The starting design is a nanobody modelled against a largely helical target, a NusB/RsmB/TIM44 domain-containing protein from Erysipelotrichia.

Target: MSTNNTRNQNQILAMSCIYDYLTRVEMGEDIDVKALLERVCDAPFADIDTFVSEVFIKVVRNHEEIVAMLQANMNKWKFSRLNRIAQSILLLSVAHYRYVGEVDRSAVIDIAVRMAKRYLDNADYKFINAVLDNTL

Starting design: QVQLQESGGGLVQAGGSLRLSCAGSGRTLSNVIIAWFRQAPGKEREFVSSIFVIVGIPVYRDSVKGRFTIARDNAANAVYLQMNSLKPEDTAVYYCAAEFNITGGYYWGQGTQVTVSS

Residues are numbered sequentially along each chain, without an antibody numbering scheme. All structures here are computed, and every binding outcome is a prediction drawn from them.

The binder's Ile33, in CDR1, rests against the target's Tyr19 and Ile85. In CDR2, Phe52, Ile54, Val55 and Val59 cover a patch that includes the target's Ile12, Met15, Tyr19 and Tyr119. CDR3 reaches the target's Trp77, Asn83 and Phe127. The binder's Arg27 and Asp62 form salt bridges with the target's Asp121 and Arg24, respectively.

Every swap is in the binder. Each design is built on, and compared with, the best so far, called the working design.

## Design 1

How does binding shift, if at all, with Ile33 to Phe and Phe52 to Trp?

Result: It is predicted to shift downward. Ile33 originally meets the target's Tyr19 and Ile85, and Phe52 its Met15 and Tyr119. Two larger side chains may crowd this patch, but the variant has no reliable placement to confirm that.

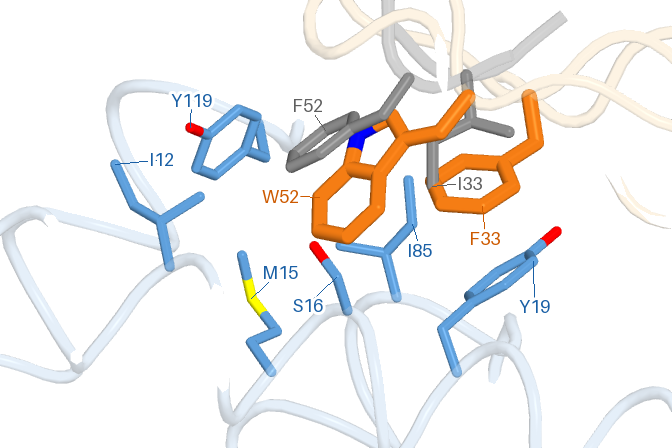
Ile33 to Phe and Phe52 to Trp near the target's Met15, Tyr19, Ile85 and Tyr119, with old side chains gray, new ones orange and target residues blue. Throughout, dashed lines are the polar contacts of just the one model drawn; the text counts only contacts that most of the models share.

## Design 2

What happens to binding when the binder carries Phe52 to Val and, in CDR3, Glu99 to Gln?

Result: Predicted binding deteriorates. Valine has less reach than the ring touching the target's Met15 and Tyr119, while glutamine removes a negative charge near its Arg84. The modelled pose is uncertain, and either swap could be responsible.

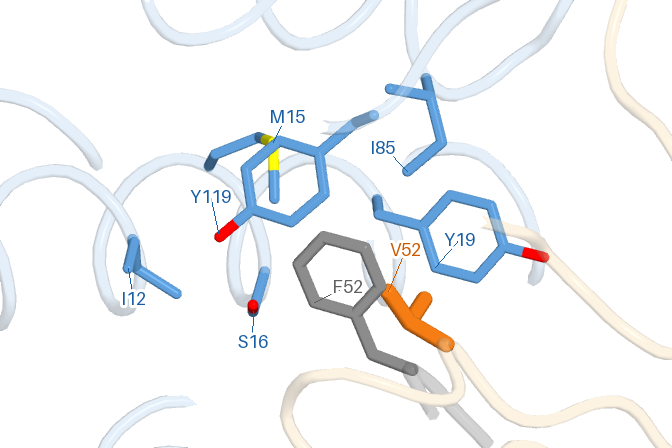
Phe52 to Val near the target's Met15, Tyr19 and Tyr119.

## Design 3

Does Phe52 to Pro make a stronger binder, a weaker binder, or no change?

Result: A weaker binder, by prediction. Proline removes the ring lying against the target's Met15 and Tyr119 and constrains the CDR2 backbone. Either effect could matter, though no dependable pose emerges.

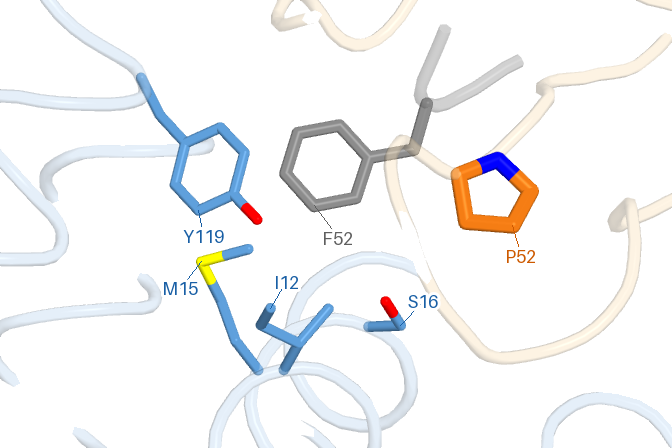
Phe52 to Pro near the target's Met15 and Tyr119.

## Design 4

Is binding preserved with Val59 to Ser and Tyr107 to Glu?

Result: No, it is predicted to be reduced. Val59 sits against the target's Tyr19 and Asp20, whereas Tyr107, in CDR3, has no consistent contact. Serine may give up useful nonpolar surface, but the pose is unresolved and the swaps cannot be separated.

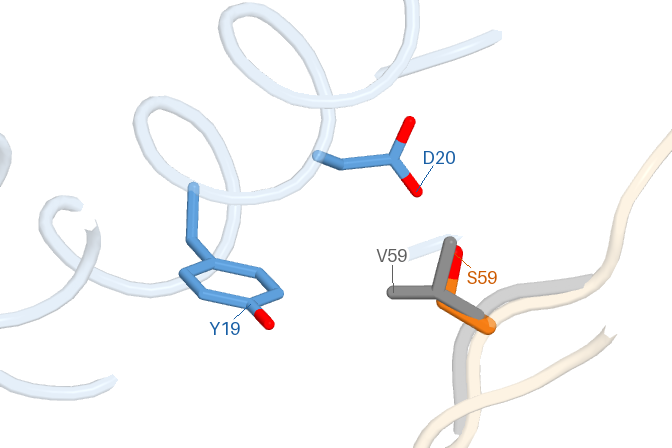
Val59 to Ser beside the target's Tyr19 and Asp20, with the variant laid onto the earlier design's pose.

## Design 5

Could Asn31 to Ile and Ile102 to Met cost the binder some grip?

Result: Yes, the predicted grip loosens. Asn31, in CDR1, only grazes the target's Arg118 and Tyr119. Ile102, in CDR3, nestles among its Ala86, Asp124, Phe127 and Ile128. Flexible methionine may fit there less snugly, although the variant cannot be placed with confidence.

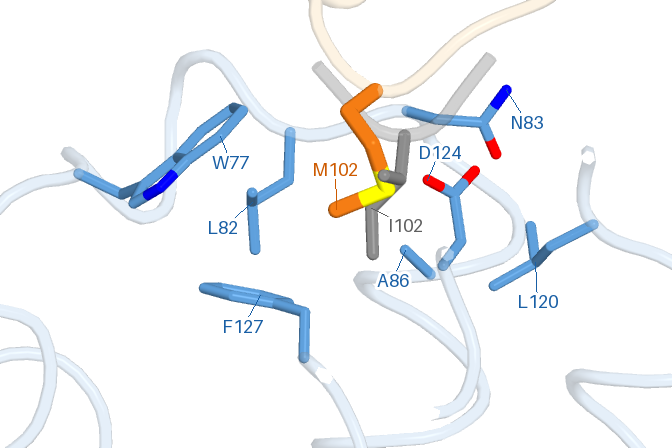
Ile102 to Met among the target's Trp77, Ala86, Asp124 and Phe127.

## Design 6

Would Ile54 to Leu and Tyr106 to Arg leave the binder binding any differently?

Result: Essentially no differently, in the prediction. Leucine keeps isoleucine's contacts with the target's Arg118 and Tyr119. In CDR3, Arg106 brings a like charge near the target's Arg84, which tyrosine only brushed. The binder's Ser50 gains a hydrogen bond and Tyr60 loses one, perhaps evening out. Neither swap is kept.

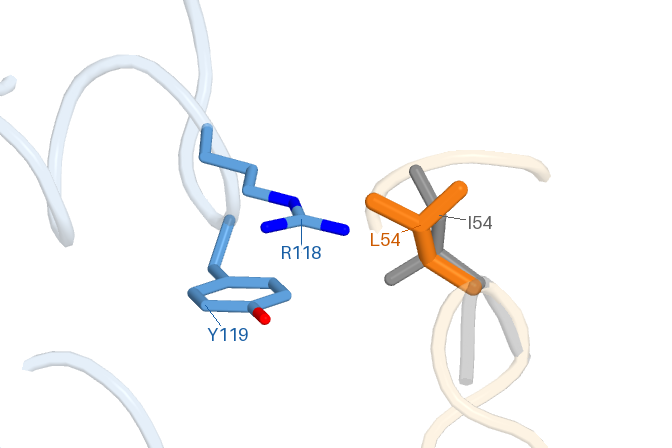
Ile54 to Leu beside the target's Arg118 and Tyr119, with the old binder laid onto the new pose.

## Design 7

Which way, if any, does binding shift with Thr103 to Ser?

Result: No real shift is predicted. Threonine, in CDR3, leans on the target's Trp77, while serine, a methyl group smaller, only skims it. That contact appears to contribute little. The starting design remains the working design.

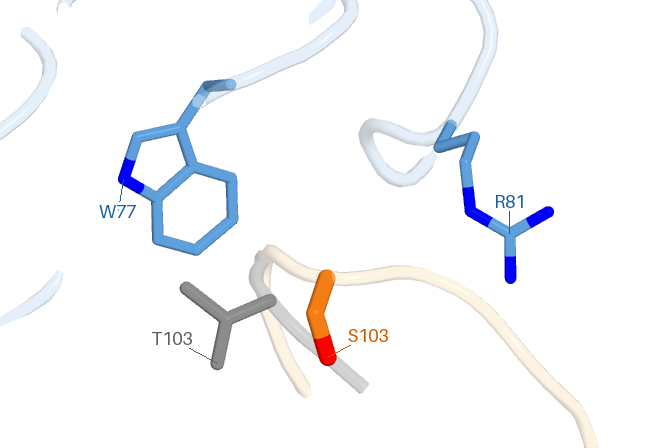
Thr103 to Ser near the target's Trp77 and Arg81.

## Design 8

What happens to binding with Val55 to Leu and Gly105 to Asp?

Result: Predicted binding improves, and both swaps are kept. Leucine retains valine's contact with the target's Ile12 and also reaches Tyr119. Position 105, in CDR3, makes no lasting contact before or after. The binder's Asn31 gains hydrogen bonds to the backbone of the target's Arg118 and Leu120, while Phe52 leaves Met15. Extra nonpolar coverage plausibly helps, though neither swap is tested alone.

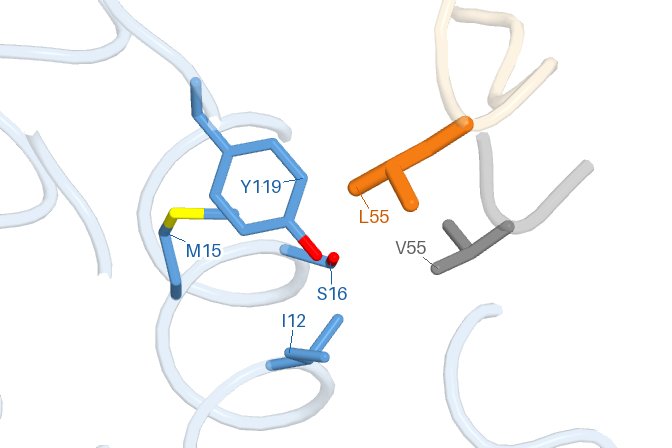
Val55 to Leu near the target's Ile12 and Tyr119.

## Design 9

Do Ile33 to Trp and Phe100 to Trp give a stronger binder, a weaker one, or no change?

Result: A much weaker binder is predicted. Ile33 fits against the target's Tyr19 and Ile85, while Phe100, in CDR3, lightly touches its Asn83, Asp121 and Asp124. The variant finds no trustworthy pose. As in design 1, an aromatic ring at 33 may be too bulky.

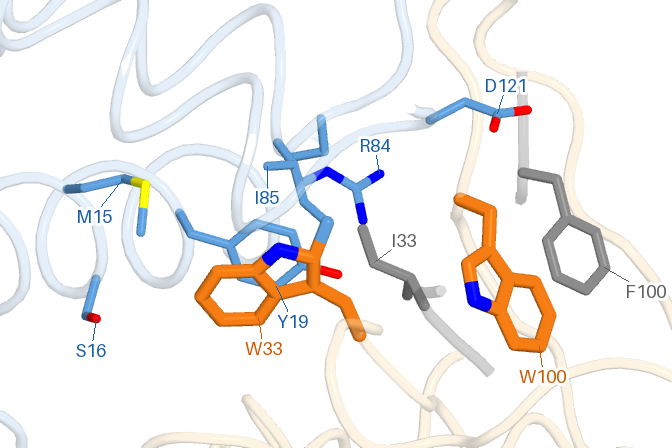
Ile33 to Trp and Phe100 to Trp near the target's Tyr19, Ile85 and Asp121.

## Design 10

Does binding hold up with Val59 to Leu and Thr103 to Ile?

Result: No, it is predicted to fall. Both positions keep their target partners: Tyr19, Asp20 and Thr23 for 59, and Trp77 for 103. Elsewhere some contacts form, but the binder's Asn31 and Ser50 lose hydrogen bonds to the target's Leu120 and Tyr19, respectively. The larger side chains may nudge the binder out of position.

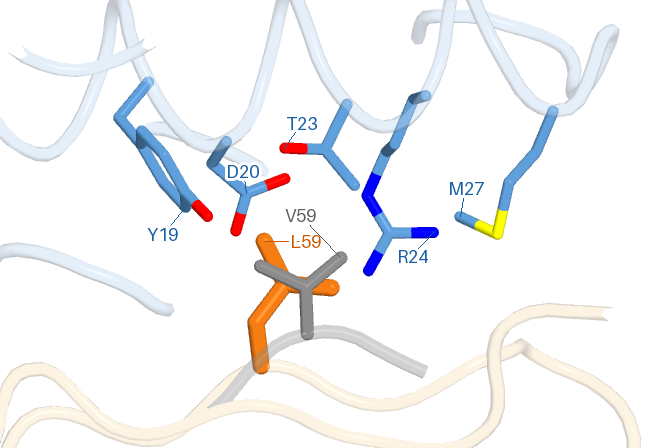
Val59 to Leu beside the target's Tyr19, Asp20 and Thr23.

## Design 11

Could Glu99 to Tyr cost the binder some of its hold?

Result: Yes, the predicted hold loosens. In the working design, glutamate hydrogen-bonds to the backbone of the target's Arg84; tyrosine merely brushes Asn83 and Arg84. The binder's Asn31 and Leu55 also slip off the target's Tyr119. Contacts gained elsewhere apparently do not compensate.

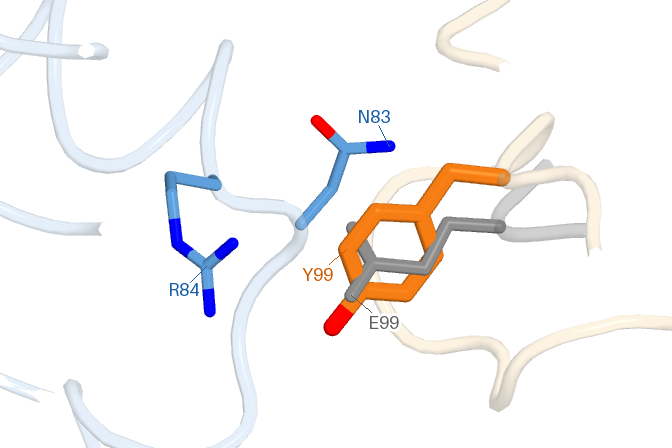
Glu99 to Tyr near the target's Asn83 and Arg84.

## Design 12

Would Ile54 to Lys and Glu99 to Asn change how the binder binds?

Result: Yes, it is predicted to bind more strongly, and both swaps are kept. Lysine, with its long hydrocarbon stem, preserves isoleucine's contact with the target's Tyr119. Asn99 hydrogen-bonds to the target's Asn83, replacing glutamate's bond to Arg84. A short, neutral polar group may suit this loop, but the credit cannot be divided.

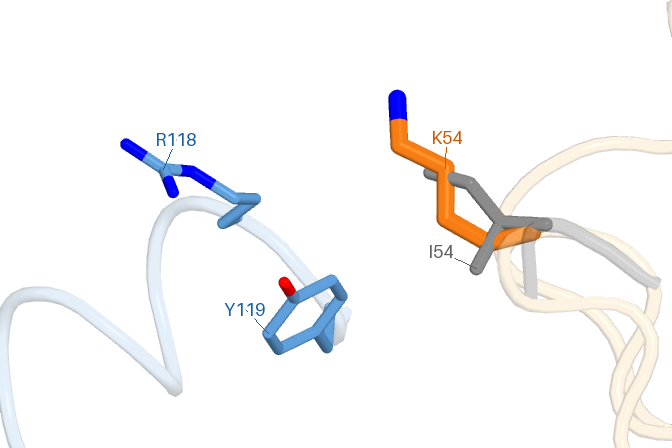
Ile54 to Lys beside the target's Arg118 and Tyr119.

## Design 13

How does binding shift, if at all, with Phe52 to Ile and Asn101 to Gly?

Result: It is predicted to shift upward, and both swaps join the working design. Position 52 keeps the target's Ile85 and trades Tyr119 for Tyr19. In CDR3, Gly101 retains the backbone hydrogen bond to the target's Asn83 and adds one to Asp121. Lys54 now bonds to the backbone of the target's Arg118, despite their like charges. Smaller side chains may let the loops settle closer.

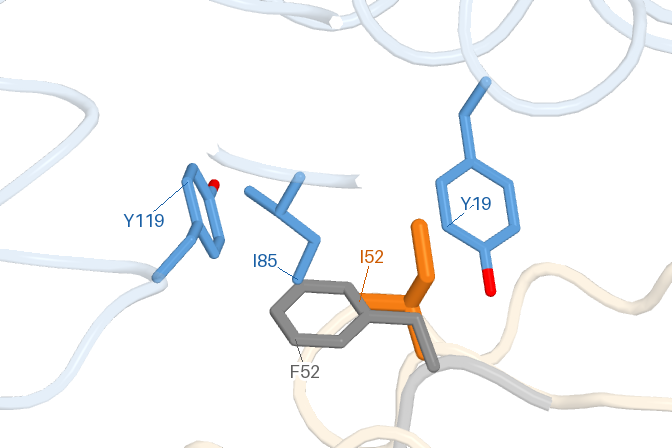
Phe52 to Ile among the target's Tyr19, Ile85 and Tyr119.

## Design 14

What becomes of binding with Asn31 to Gln and Ile52 to Phe?

Result: Predicted binding deteriorates. Gln31 keeps asparagine's bond to the backbone of the target's Leu120 and adds contacts with Arg118 and Tyr119. Phe52 moves from the target's Tyr19 back to Tyr119, and Lys54 loses its bond to Arg118. This is consistent with isoleucine suiting 52 better, though glutamine could also be displacing Lys54.

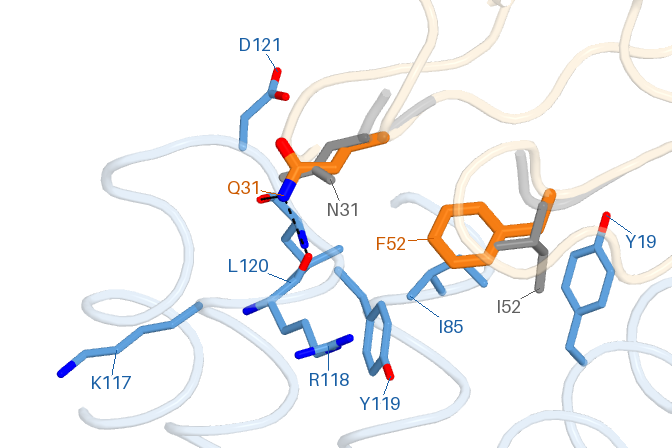
Asn31 to Gln and Ile52 to Phe near the target's Tyr19, Ile85, Arg118, Tyr119 and Leu120.

## Design 15

Where does Val59 to Pro belong: stronger binder, weaker binder, or no change?

Result: Much weaker binder, as predicted from the model. Proline still touches the target's Tyr19 and Thr23 but loses Asp20. The binder's Ile33 also leaves the target's Tyr19, and Lys54 leaves Arg118. Proline lacks a backbone NH and may distort the strand, spreading the disturbance.

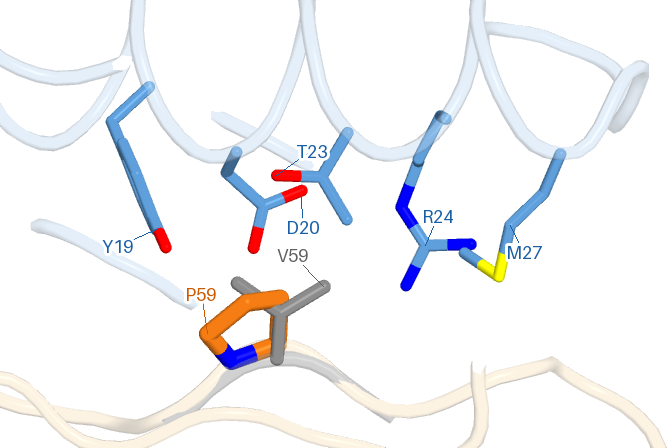
Val59 to Pro beside the target's Tyr19, Asp20 and Thr23.

## Design 16

Is binding preserved with Phe100 to Tyr?

Result: Preserved and improved, by prediction, so the swap is kept. Phenylalanine only grazes the target's Asn83 and Asp121, while tyrosine settles against Asp121. Its hydroxyl may suit this polar surface, although no new hydrogen bond appears. The like-charge approach between Lys54 and the target's Arg118 also disappears.

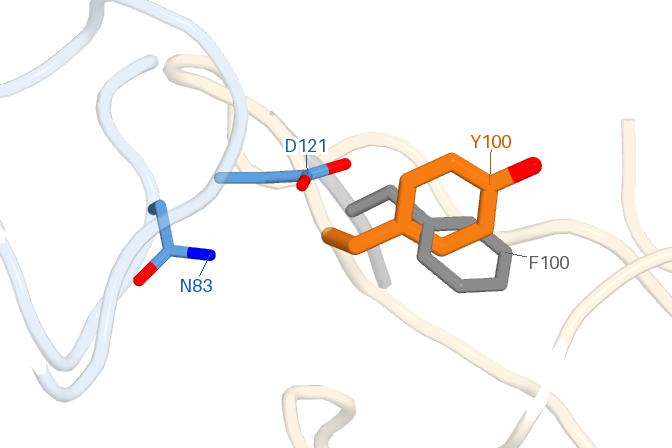
Phe100 to Tyr near the target's Asn83 and Asp121.

## Design 17

Could Ile102 to Met and Gly104 to Pro loosen the binder's grip?

Result: Yes, a looser grip is predicted. Methionine keeps isoleucine's neighbours and adds the target's Ala86, but the backbone hydrogen bond to Asp124 goes. Pro104 touches the target's Arg81 without glycine's backbone bond to it, and Asn99 loses its bond to Asn83. CDR3 seems to depend on these polar links.

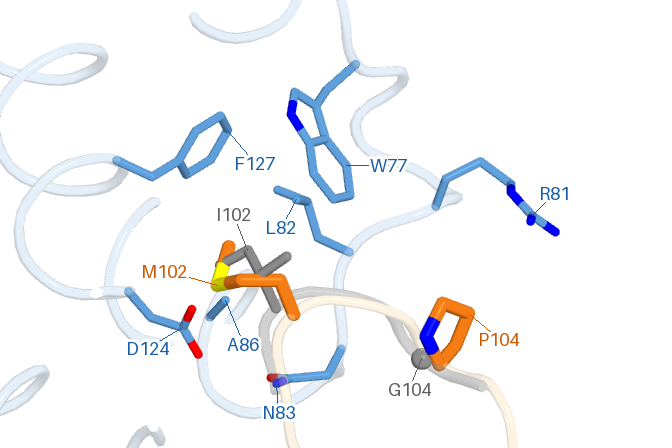
Ile102 to Met and Gly104 to Pro near the target's Trp77, Arg81, Asn83, Asp124 and Phe127.

## Design 18

Would Ile33 to Phe and Asn99 to Leu leave binding any different?

Result: Yes, it is predicted to be far weaker. Phe33 keeps the target's Tyr19 but loses Ile85. Leu99 touches the target's Asn83, yet its side chain cannot make asparagine's hydrogen bond. Both losses probably matter, in unknown proportion.

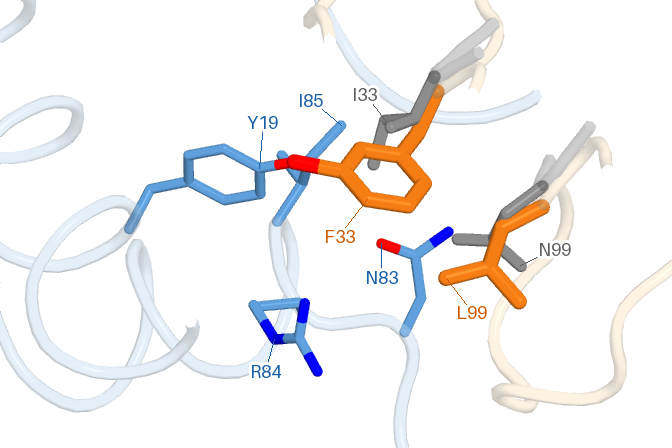
Ile33 to Phe and Asn99 to Leu near the target's Tyr19, Asn83 and Ile85.

## What this target wants

Design 16 is the best overall, with a confidently modelled interface and far better predicted binding than the start. It carries Phe52 to Ile, Ile54 to Lys, Val55 to Leu, Glu99 to Asn, Phe100 to Tyr, Asn101 to Gly and Gly105 to Asp.

Final design: QVQLQESGGGLVQAGGSLRLSCAGSGRTLSNVIIAWFRQAPGKEREFVSSIIVKLGIPVYRDSVKGRFTIARDNAANAVYLQMNSLKPEDTAVYYCAANYGITGDYYWGQGTQVTVSS

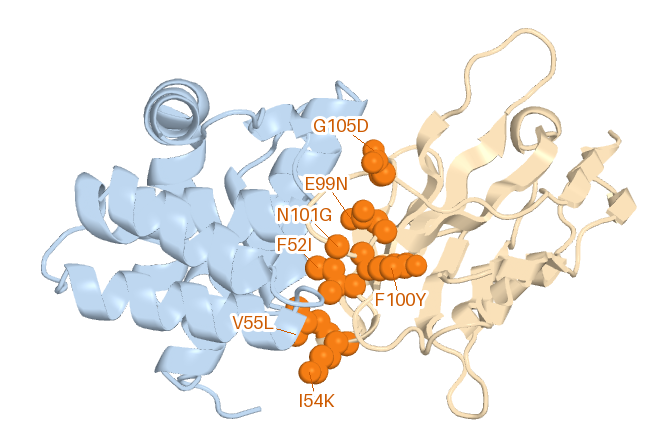
The whole final complex, with the target pale blue, the binder pale orange and side chains that differ from the start as orange spheres.

The predictions favor medium-sized aliphatic side chains over the target's Ile12, Tyr19, Ile85 and Tyr119, supplied by Ile33, Ile52, Leu55 and Val59. Beside them, Lys54 offers both a nonpolar stem and a hydrogen bond to the target's Arg118. The salt bridges from Arg27 and Asp62 persist, but their value is untested.

In CDR3, the predictions favor a short polar residue at 99 facing the target's Asn83, tyrosine at 100 against Asp121, and isoleucine at 102 against Trp77 and Phe127. Glycines at 101 and 104 make backbone hydrogen bonds, and 103 tolerates threonine or serine.

They disfavor aromatic rings at 33, proline at 52, 59 or 104, methionine at 102, and large hydrophobic residues at 99. Many of these preferences come from paired swaps; those isolated by single swaps are for tyrosine at 100 and against Pro52, Pro59 and Tyr99.